The surface covered by this binder was a long, mostly helical face of an ESX-1 secretion-associated protein from Mycobacteriaceae. Leucines, isoleucines and alanines lined it, interspersed with histidines and acidic residues, and a tryptophan lay beside a short loop at one end. Every structure and outcome described here was computed, and none was measured.

Target sequence: MPEPLEVDFTGLFMSADHLDMYEAEHTRAHQAANADIEAASSGWVGSPGEAIKGTLSHLQAVASHISNELSHHRDSFRHIGTKCDTIDQDAAAEIIGIRQNL

Starting minibinder, 72 residues: MSSEAKKIVKAFIKVAKRLANALGIDSDELDELFEALEETDDEEEAVEIAESIIDLLYEEFTEMIREIIFNN

This is the structural model for those sequences.
């Protein structure tokens, strides 16, 4: 089935909005996680559980990486959506039939 | 396992569940790992389970991203 030449600009922006929602929830969870870690860490904890402390640090690093990935994908979708919207407007101003010069 | 290590495990579970919920990640495999981590009394086993949770969270996160990208 030929997918239409029409680009679903609304779908691209909706995907960016979904990622923006996840990023906002993740940022909120990340801030709460840091507070929980601070509360669980009394500063008096010796070395017991040193290996398990490593896993908590690893989780924090992964959470930070996820936040960066969400921001990156959100920005990519908004950038693509912006370019597609501009192309659609330019096509209306051109002779019909030049839809793939970009 | 020491009481300090158990506090760290509790913090890990709380943080990991918070992150999973924020990302909308929910799977039976993840739930089983959380249960196993809550029940273990062996620090070495706890580390292995915790690392498995981290790996699974990231795998499910990447799958979520693929679904968003390809299922608009």
């Amino acid at each position: 089935m030929p997918e239409p030449l029409e680009v679903d600009f609304t779908g691209l922006f909706m995907s960016a909005d979904h990622l923006d929602m996840y990023e906002a929830e993740h940022t909120r969870a990340h801030q709460a996680a840091n507070a929980d870690i601070e509360a669980a860490s009394s500063g008096w904890v010796g070395s017991p559980g040193e290996a398990i402390k490593g896993t908590l640090s690893h989780l924090q690093a992964v959470a930070s990486h996820i936040s960066n990935e969400l921001s990156h994908h959100r920005d990519s979708f908004r950038h693509i959506g912006t370019k597609c919207d501009t192309i659609d407007q330019d096509a209306a101003a051109e002779i019909i039939g030049i839809r793939q010069n970009l | 396992m020491s009481s300090e290590a158990k506090k760290i495990v509790k913090a890990f579970i709380k943080v990991a569940k918070r992150l999973a919920n924020a990302l909308g990640i929910d799977s039976d495999e993840l739930d089983e790992l959380f249960e196993a981590l809550e029940e273990t009394d062996d620090e070495e086993e706890a580390v292995e389970i915790a690392e498995s949770i981290i790996d699974l969270l990231y795998e499910e996160f990447t799958e979520m991203i693929r679904e968003i990208i390809f299922n608009n």

The binder laid its first and third helices along this face. From helix 1, Ile8, Phe12 and Val15 met a nonpolar patch that included target Ile52, Leu56 and Leu59. Helix 3 ran from target Ala51 to target Phe77. Each round mutated the baseline, meaning the best design so far. Below, target residues are labelled as such, and all others belong to the binder.

## Round 1: Lys14Asn

Lys14, on helix 1, formed a salt bridge with target Asp36. Replacing it with asparagine was predicted to be harmless. The shorter, neutral side chain only grazed the aspartate, so the bridge seemed dispensable, perhaps because Arg18 also paired with that residue. The baseline kept its lysine.

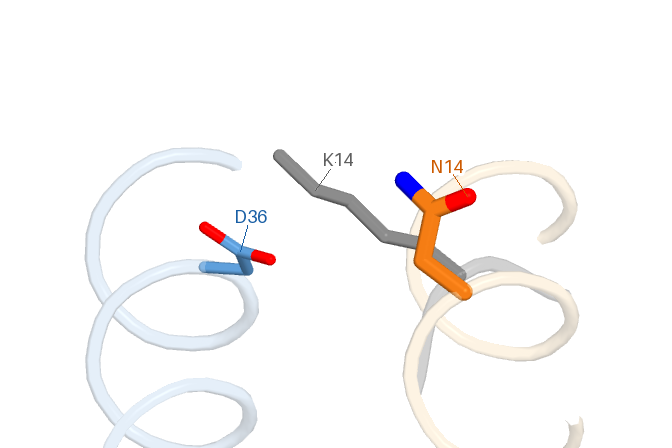
Lys14Asn beside target Asp36, with the old side chain in gray, the new one in orange and the target in blue. Throughout, dashed lines are the polar contacts of just the one model drawn; the description keeps to bonds found in a majority of the models.

## Round 2: Leu19Ser

Leu19, further along helix 1, rested against target Ala29, Leu59 and Ala63. With serine there, predicted affinity increased. Ser19 made a hydrogen bond to target His26, and Ala22 gained contact with the same histidine. A small polar residue may have let the helix settle against that ring, outweighing the lost hydrophobic contacts. The mutation was carried forward.

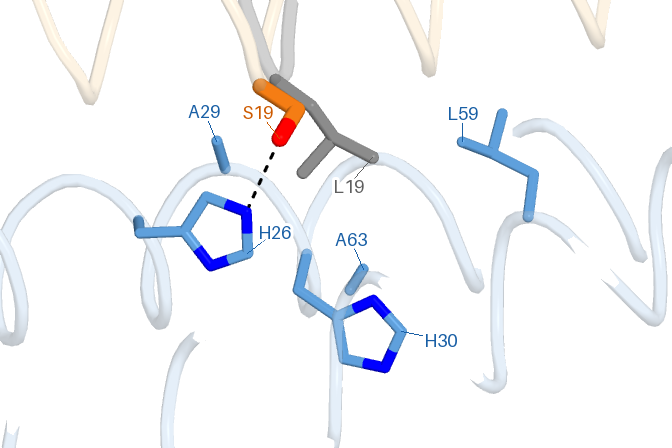
Leu19Ser among target His26, Ala29, Leu59 and Ala63.

## Round 3: Ala50Lys

On helix 3, the methyl group of Ala50 sat against target Thr55. The lysine variant was expected to be a much weaker binder and was dropped. It could not be placed reliably on the target. The likely explanation is that a long, charged side chain did not suit such a close approach between helices.

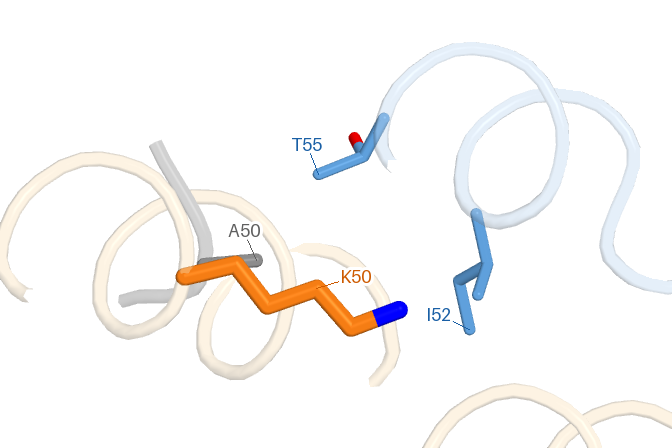
Ala50Lys with target Ile52 and Thr55.

## Round 4: Arg18Tyr + Leu23Asn + Ala50Ser + Ile54Leu

On helix 1, Arg18 paired with target Asp36, and Leu23 touched target His26 and Ile66. On helix 3, Ala50 met target Thr55, and Ile54 met target His58, Leu59 and Val62. Predicted binding was far weaker with all four changed, and the baseline stood. No trustworthy complex emerged. Losing a salt bridge while making two nonpolar contacts polar could explain this, but no single mutation could be blamed.

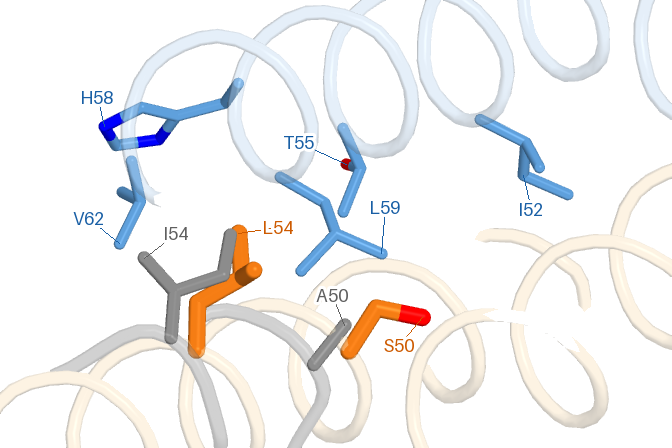
Ile54Leu and Ala50Ser facing target Thr55, His58, Leu59 and Val62.

## Round 5: Phe61Trp

The ring of Phe61, on helix 3, lay against target Ile66, Glu69 and Leu70. Enlarging it to tryptophan was predicted to be harmful, so phenylalanine stayed. The new binding geometry was uncertain. Although both residues are aromatic, the larger indole may have fitted this site poorly.

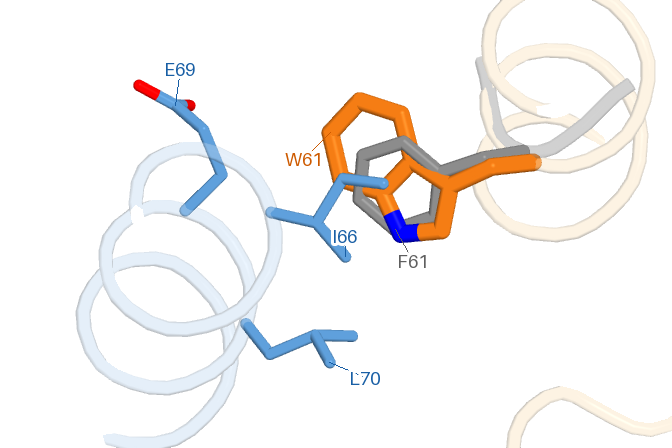
Phe61Trp near target Ile66, Glu69 and Leu70.

## Round 6: Arg18Met + Ser19Leu + Glu43Asn + Asn72Asp

Arg18 bridged to target Asp36, and Ser19 hydrogen-bonded to target His26. Glu43, on helix 3, skimmed target Gly49 through Ile52. The terminal Asn72 touched target Gly11 and made hydrogen bonds with target Ser15 and Arg99, the latter involving backbone. Predicted affinity decreased, and the set was discarded.

Met18 lay against target Ala29 and Ala32, Leu19 against target His26, and Asn43 against target Ile52. Asp72 had no lasting partner, and Leu23 lost target His26. The new packing apparently failed to repay the lost polar bonds.

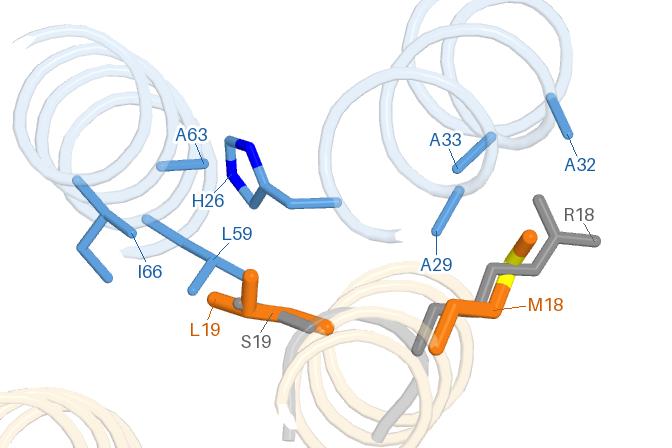
Arg18Met and Ser19Leu with target His26, Ala29, Ala32 and nearby residues.

## Round 7: Val15Thr

Val15, on helix 1, contacted target Ala33, Ile37 and Leu59. Threonine has nearly the same shape, with a hydroxyl replacing one methyl. Predicted affinity increased greatly, and this became the baseline.

Thr15 kept target Ala33 and Leu59 but lost target Ile37. Nearby, Ala11 gained target Trp44, Ala16 gained target Leu59, and Arg18 gained target Ala33, while on helix 3 Tyr58 lost a hydrogen bond to target Glu69. Helix 1 may have seated more closely, though the contacts did not reveal why a hydroxyl would cause that.

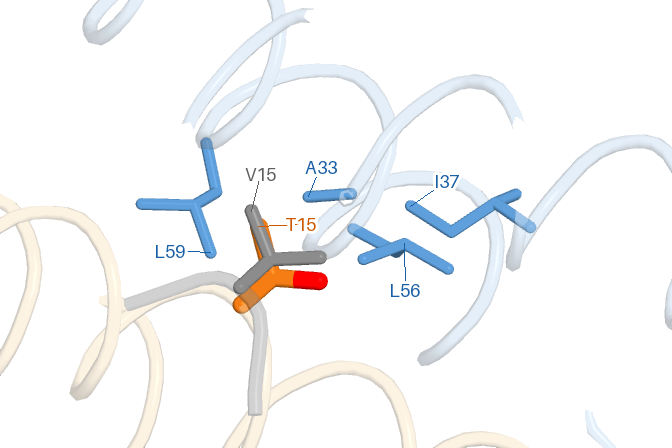
Val15Thr among target Ala33, Ile37, Leu56 and Leu59.

## Round 8: Ala11Met + Ala16Asp + Ile54Phe + Phe61Leu

Ala11 and Ala16 touched target Trp44 and Leu59, respectively. Ile54 and Phe61 covered patches around target Val62 and Ile66. The combination was predicted to be very harmful and was rejected. Its placement was unreliable. Plausible causes included extra bulk at positions 11 and 54 and a charge beside a target leucine.

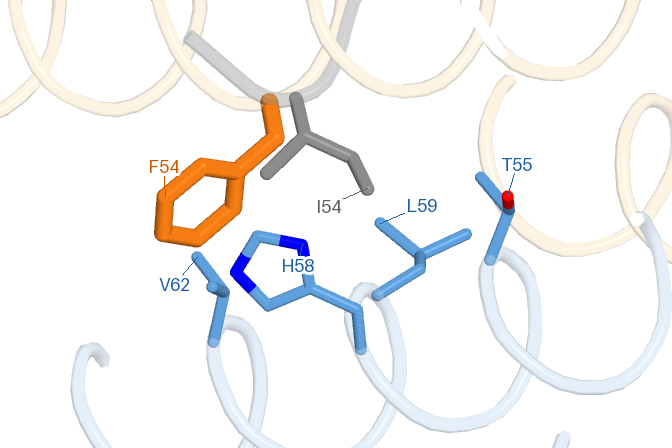
Ile54Phe, overlaid on the earlier design's pose, with target Thr55, His58, Leu59 and Val62.

## Round 9: Glu43Asn + Glu51Asp + Met64Asn + Ile68Val

All four sites were on helix 3. Glu43 brushed the region around target Gly49, and Glu51 touched target Thr55 and hydrogen-bonded to target His58. Met64 met target Tyr22, and Ile68 met target Leu19. Predicted binding was much weaker, leaving the baseline unchanged. There was no dependable model of the complex, but every replacement was shorter, so several contacts may have slipped out of reach together.

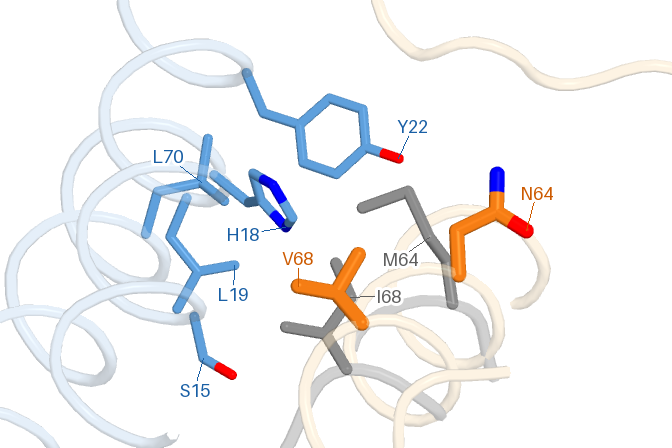
Ile68Val and Met64Asn near target Ser15, Leu19 and Tyr22.

## Round 10: Lys7Glu

Lys7, early in helix 1, made only glancing contact with target Trp44. Reversing its charge was predicted to be helpful, and glutamate was adopted. Glu7 touched the tryptophan just as lightly, while Glu43 gained contact with target Gly49. These small shifts did not clearly explain the improvement.

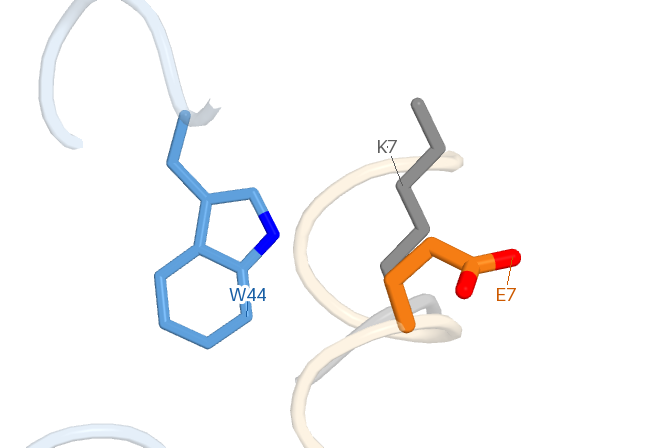
Lys7Glu beside target Trp44.

## Round 11: Glu43Phe + Ala46Tyr + Ala50Leu + Phe61Met

Along helix 3, Glu43 met target Gly49, Ala46 grazed target Ile52, Ala50 met target Thr55, and Phe61 covered target Ile66, Glu69 and Leu70. Predicted affinity decreased sharply, and none of the mutations was kept. The binder found no well-defined position. Three bulkier residues on successive turns may have held the helices apart, although losing the Phe61 ring could also have mattered.

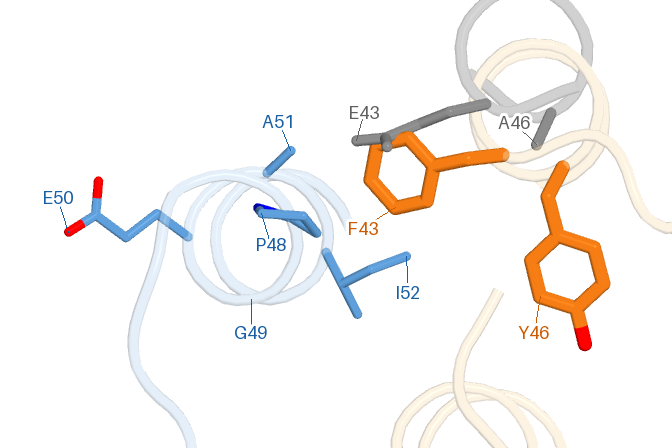
Glu43Phe and Ala46Tyr beside target Pro48 through Ile52.

## Round 12: Glu4Thr + Val9Ala + Lys10Arg + Asp26Glu

On helix 1, Glu4 touched target Pro48 and Val9 touched target Ile52. Neither Lys10 nor the loop residue Asp26 had a consistent target partner. This variant was expected to be a stronger binder and became the baseline.

Thr4 rested on target Trp44 and Ser47, Ala9 scarcely reached target Ile52, and Arg10 and Glu26 remained unengaged. Glu43 gained a hydrogen bond to the backbone of target Ile52. A better fit around the target's loop was plausible, but the credit belonged to the set as a whole.

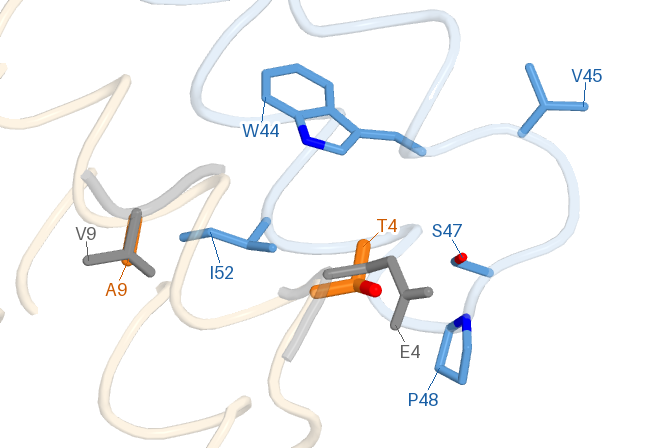
Glu4Thr and Val9Ala with target Trp44, Ser47, Pro48 and Ile52.

## Round 13: Phe12Met

Phe12, on helix 1, pressed against target Thr55, Leu56 and Leu59. Methionine left predicted affinity about the same, and the baseline was retained. Met12 reached the same residues, although Ala16 lost target Leu59. A flexible hydrophobic chain apparently served as well as an aromatic ring here.

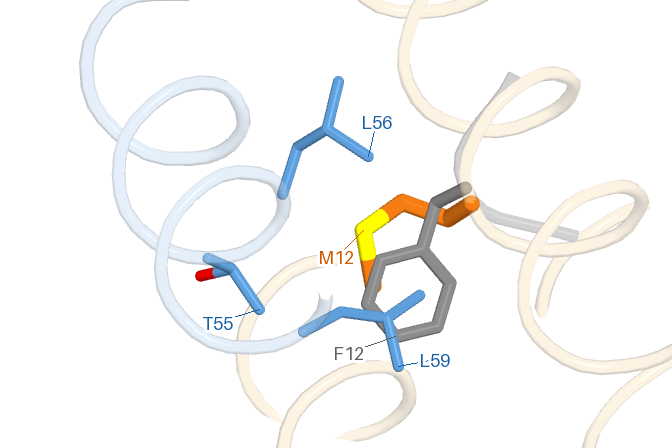
Phe12Met against target Thr55, Leu56 and Leu59.

## Round 14: Ile68Thr

Near the end of helix 3, Ile68 contacted target Ser15, Leu19 and Tyr22. Threonine was predicted to be harmless but was not adopted. It retained only target Leu19, and Ile69 lost target His73, suggesting that these peripheral contacts contributed little.

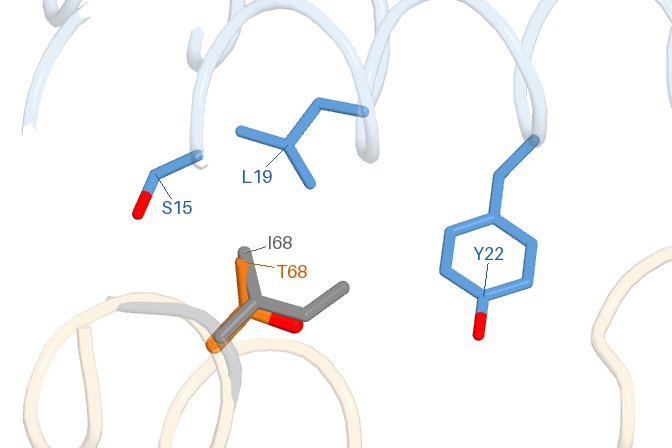
Ile68Thr with target Ser15, Leu19 and Tyr22.

## Round 15: Glu7Lys

In the current baseline, Glu7 hydrogen-bonded to target Trp44. Restoring lysine left predicted binding essentially unchanged, so Glu7 stayed. Lys7 only brushed the tryptophan, implying that the bond was worth little. The benefit in round 10 may have depended on surroundings that round 12 altered.

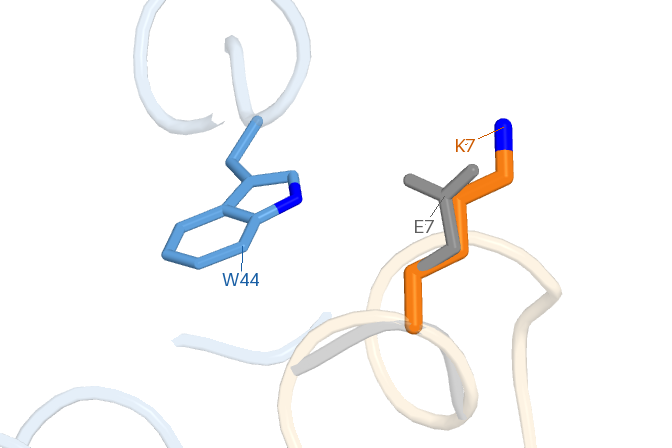
Glu7Lys next to target Trp44.

## Round 16: Ile8Phe + Ala22Asn + Phe61Arg + Asn72Tyr

Ile8 nestled among target Trp44, Ile52, Lys53 and Leu56, and Ala22 met target Glu25 and His26. Phe61 occupied the patch around target Ile66, while Asn72 skimmed target Gly11 and Ser15. The resulting design was expected to be a far weaker binder and was set aside. Its contacts could not be established. Crowding at position 8 and charge at position 61 were reasonable suspects, but neither was tested alone.

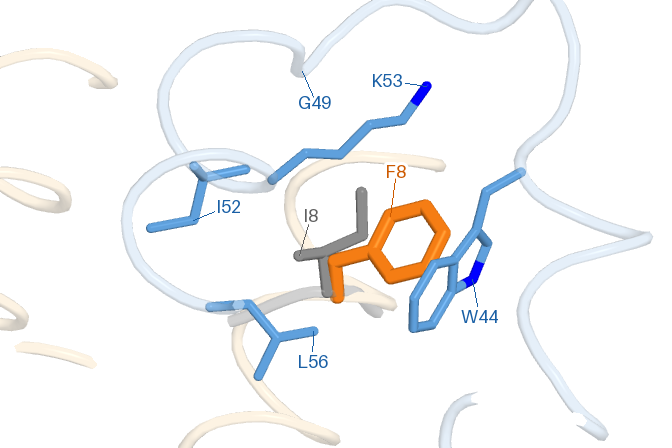
Ile8Phe, overlaid on the earlier design's pose, with target Trp44, Ile52, Lys53 and Leu56.

## Round 17: Phe12Arg + Ala50Ile + Met64Ile + Ile65Met

Phe12 lay on target Thr55, Leu56 and Leu59, with Ala50 sharing the threonine. Met64 touched target Tyr22, and Ile65 touched target His73. Together the mutations were predicted to be severely harmful, and the baseline held. No convincing bound arrangement appeared. Arginine may have buried a charge among leucines, and isoleucine may have overfilled position 50.

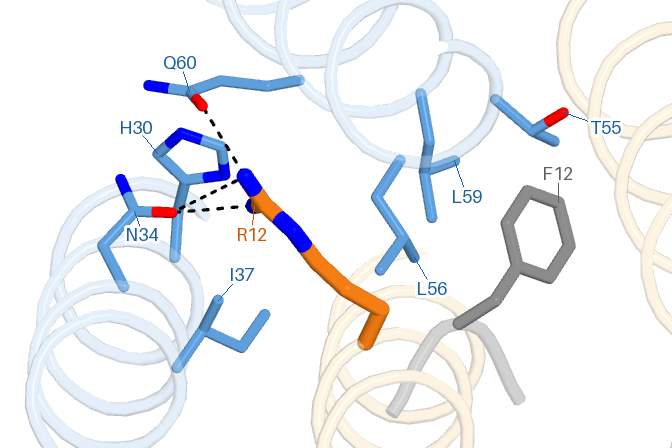
Phe12Arg with target Ile37, Thr55, Leu56, Leu59 and nearby residues.

## Round 18: Ala22Ser

Ala22, late in helix 1, lay against target Glu25 and His26. Predicted affinity held steady with serine, and alanine remained in the baseline. Ser22 kept both contacts, probably because this polar site could accommodate a small hydroxyl.

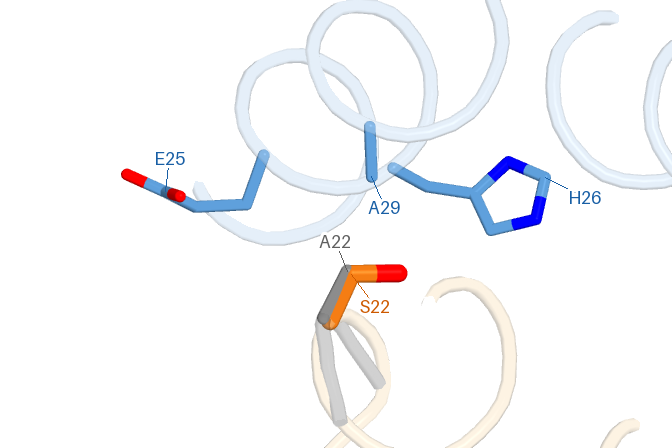
Ala22Ser near target Glu25, His26 and Ala29.

## The final design

The best design was the baseline from round 12, carrying Glu4Thr + Lys7Glu + Val9Ala + Lys10Arg + Val15Thr + Leu19Ser + Asp26Glu. Its predicted binding was far stronger than that of the starting design, and its interface was modelled with confidence.

Final sequence: MSSTAKEIARAFIKTAKRSANALGIESDELDELFEALEETDDEEEAVEIAESIIDLLYEEFTEMIREIIFNN

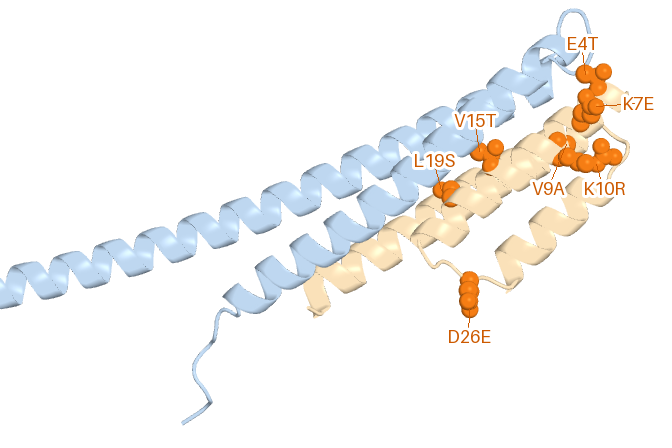
The final complex, with the target in pale blue, the binder in pale orange and side chains that differ from the start as orange spheres.

## What this target wants from a binder

The predictions favored a hydrophobic core in which Ile8, Phe12, Val47, Ala50, Ile54 and Phe61 covered the target helix from Ile52 to Leu70. In single mutations, position 12 accepted methionine, position 50 preferred alanine to lysine, and position 61 preferred phenylalanine to tryptophan. Support for the other core residues came only from their contacts or from grouped mutations.

Beside that core, the predictions favored small polar residues: threonine at position 15 and, within hydrogen-bonding reach of target His26, serine at position 19. The final model also paired Arg18 with target Asp36, Glu51 with target His58, Tyr58 with target His65, and Glu43 with the backbone of target Ala51 and Ile52. Positions 14, 22 and 68 tolerated the small polar replacements tried.

The predictions argued against bulk where the helices approached closely, especially opposite target Thr55. Less directly, they also argued against placing charge in the hydrophobic core, shortening several helix 3 side chains together, or giving up several polar bonds at once.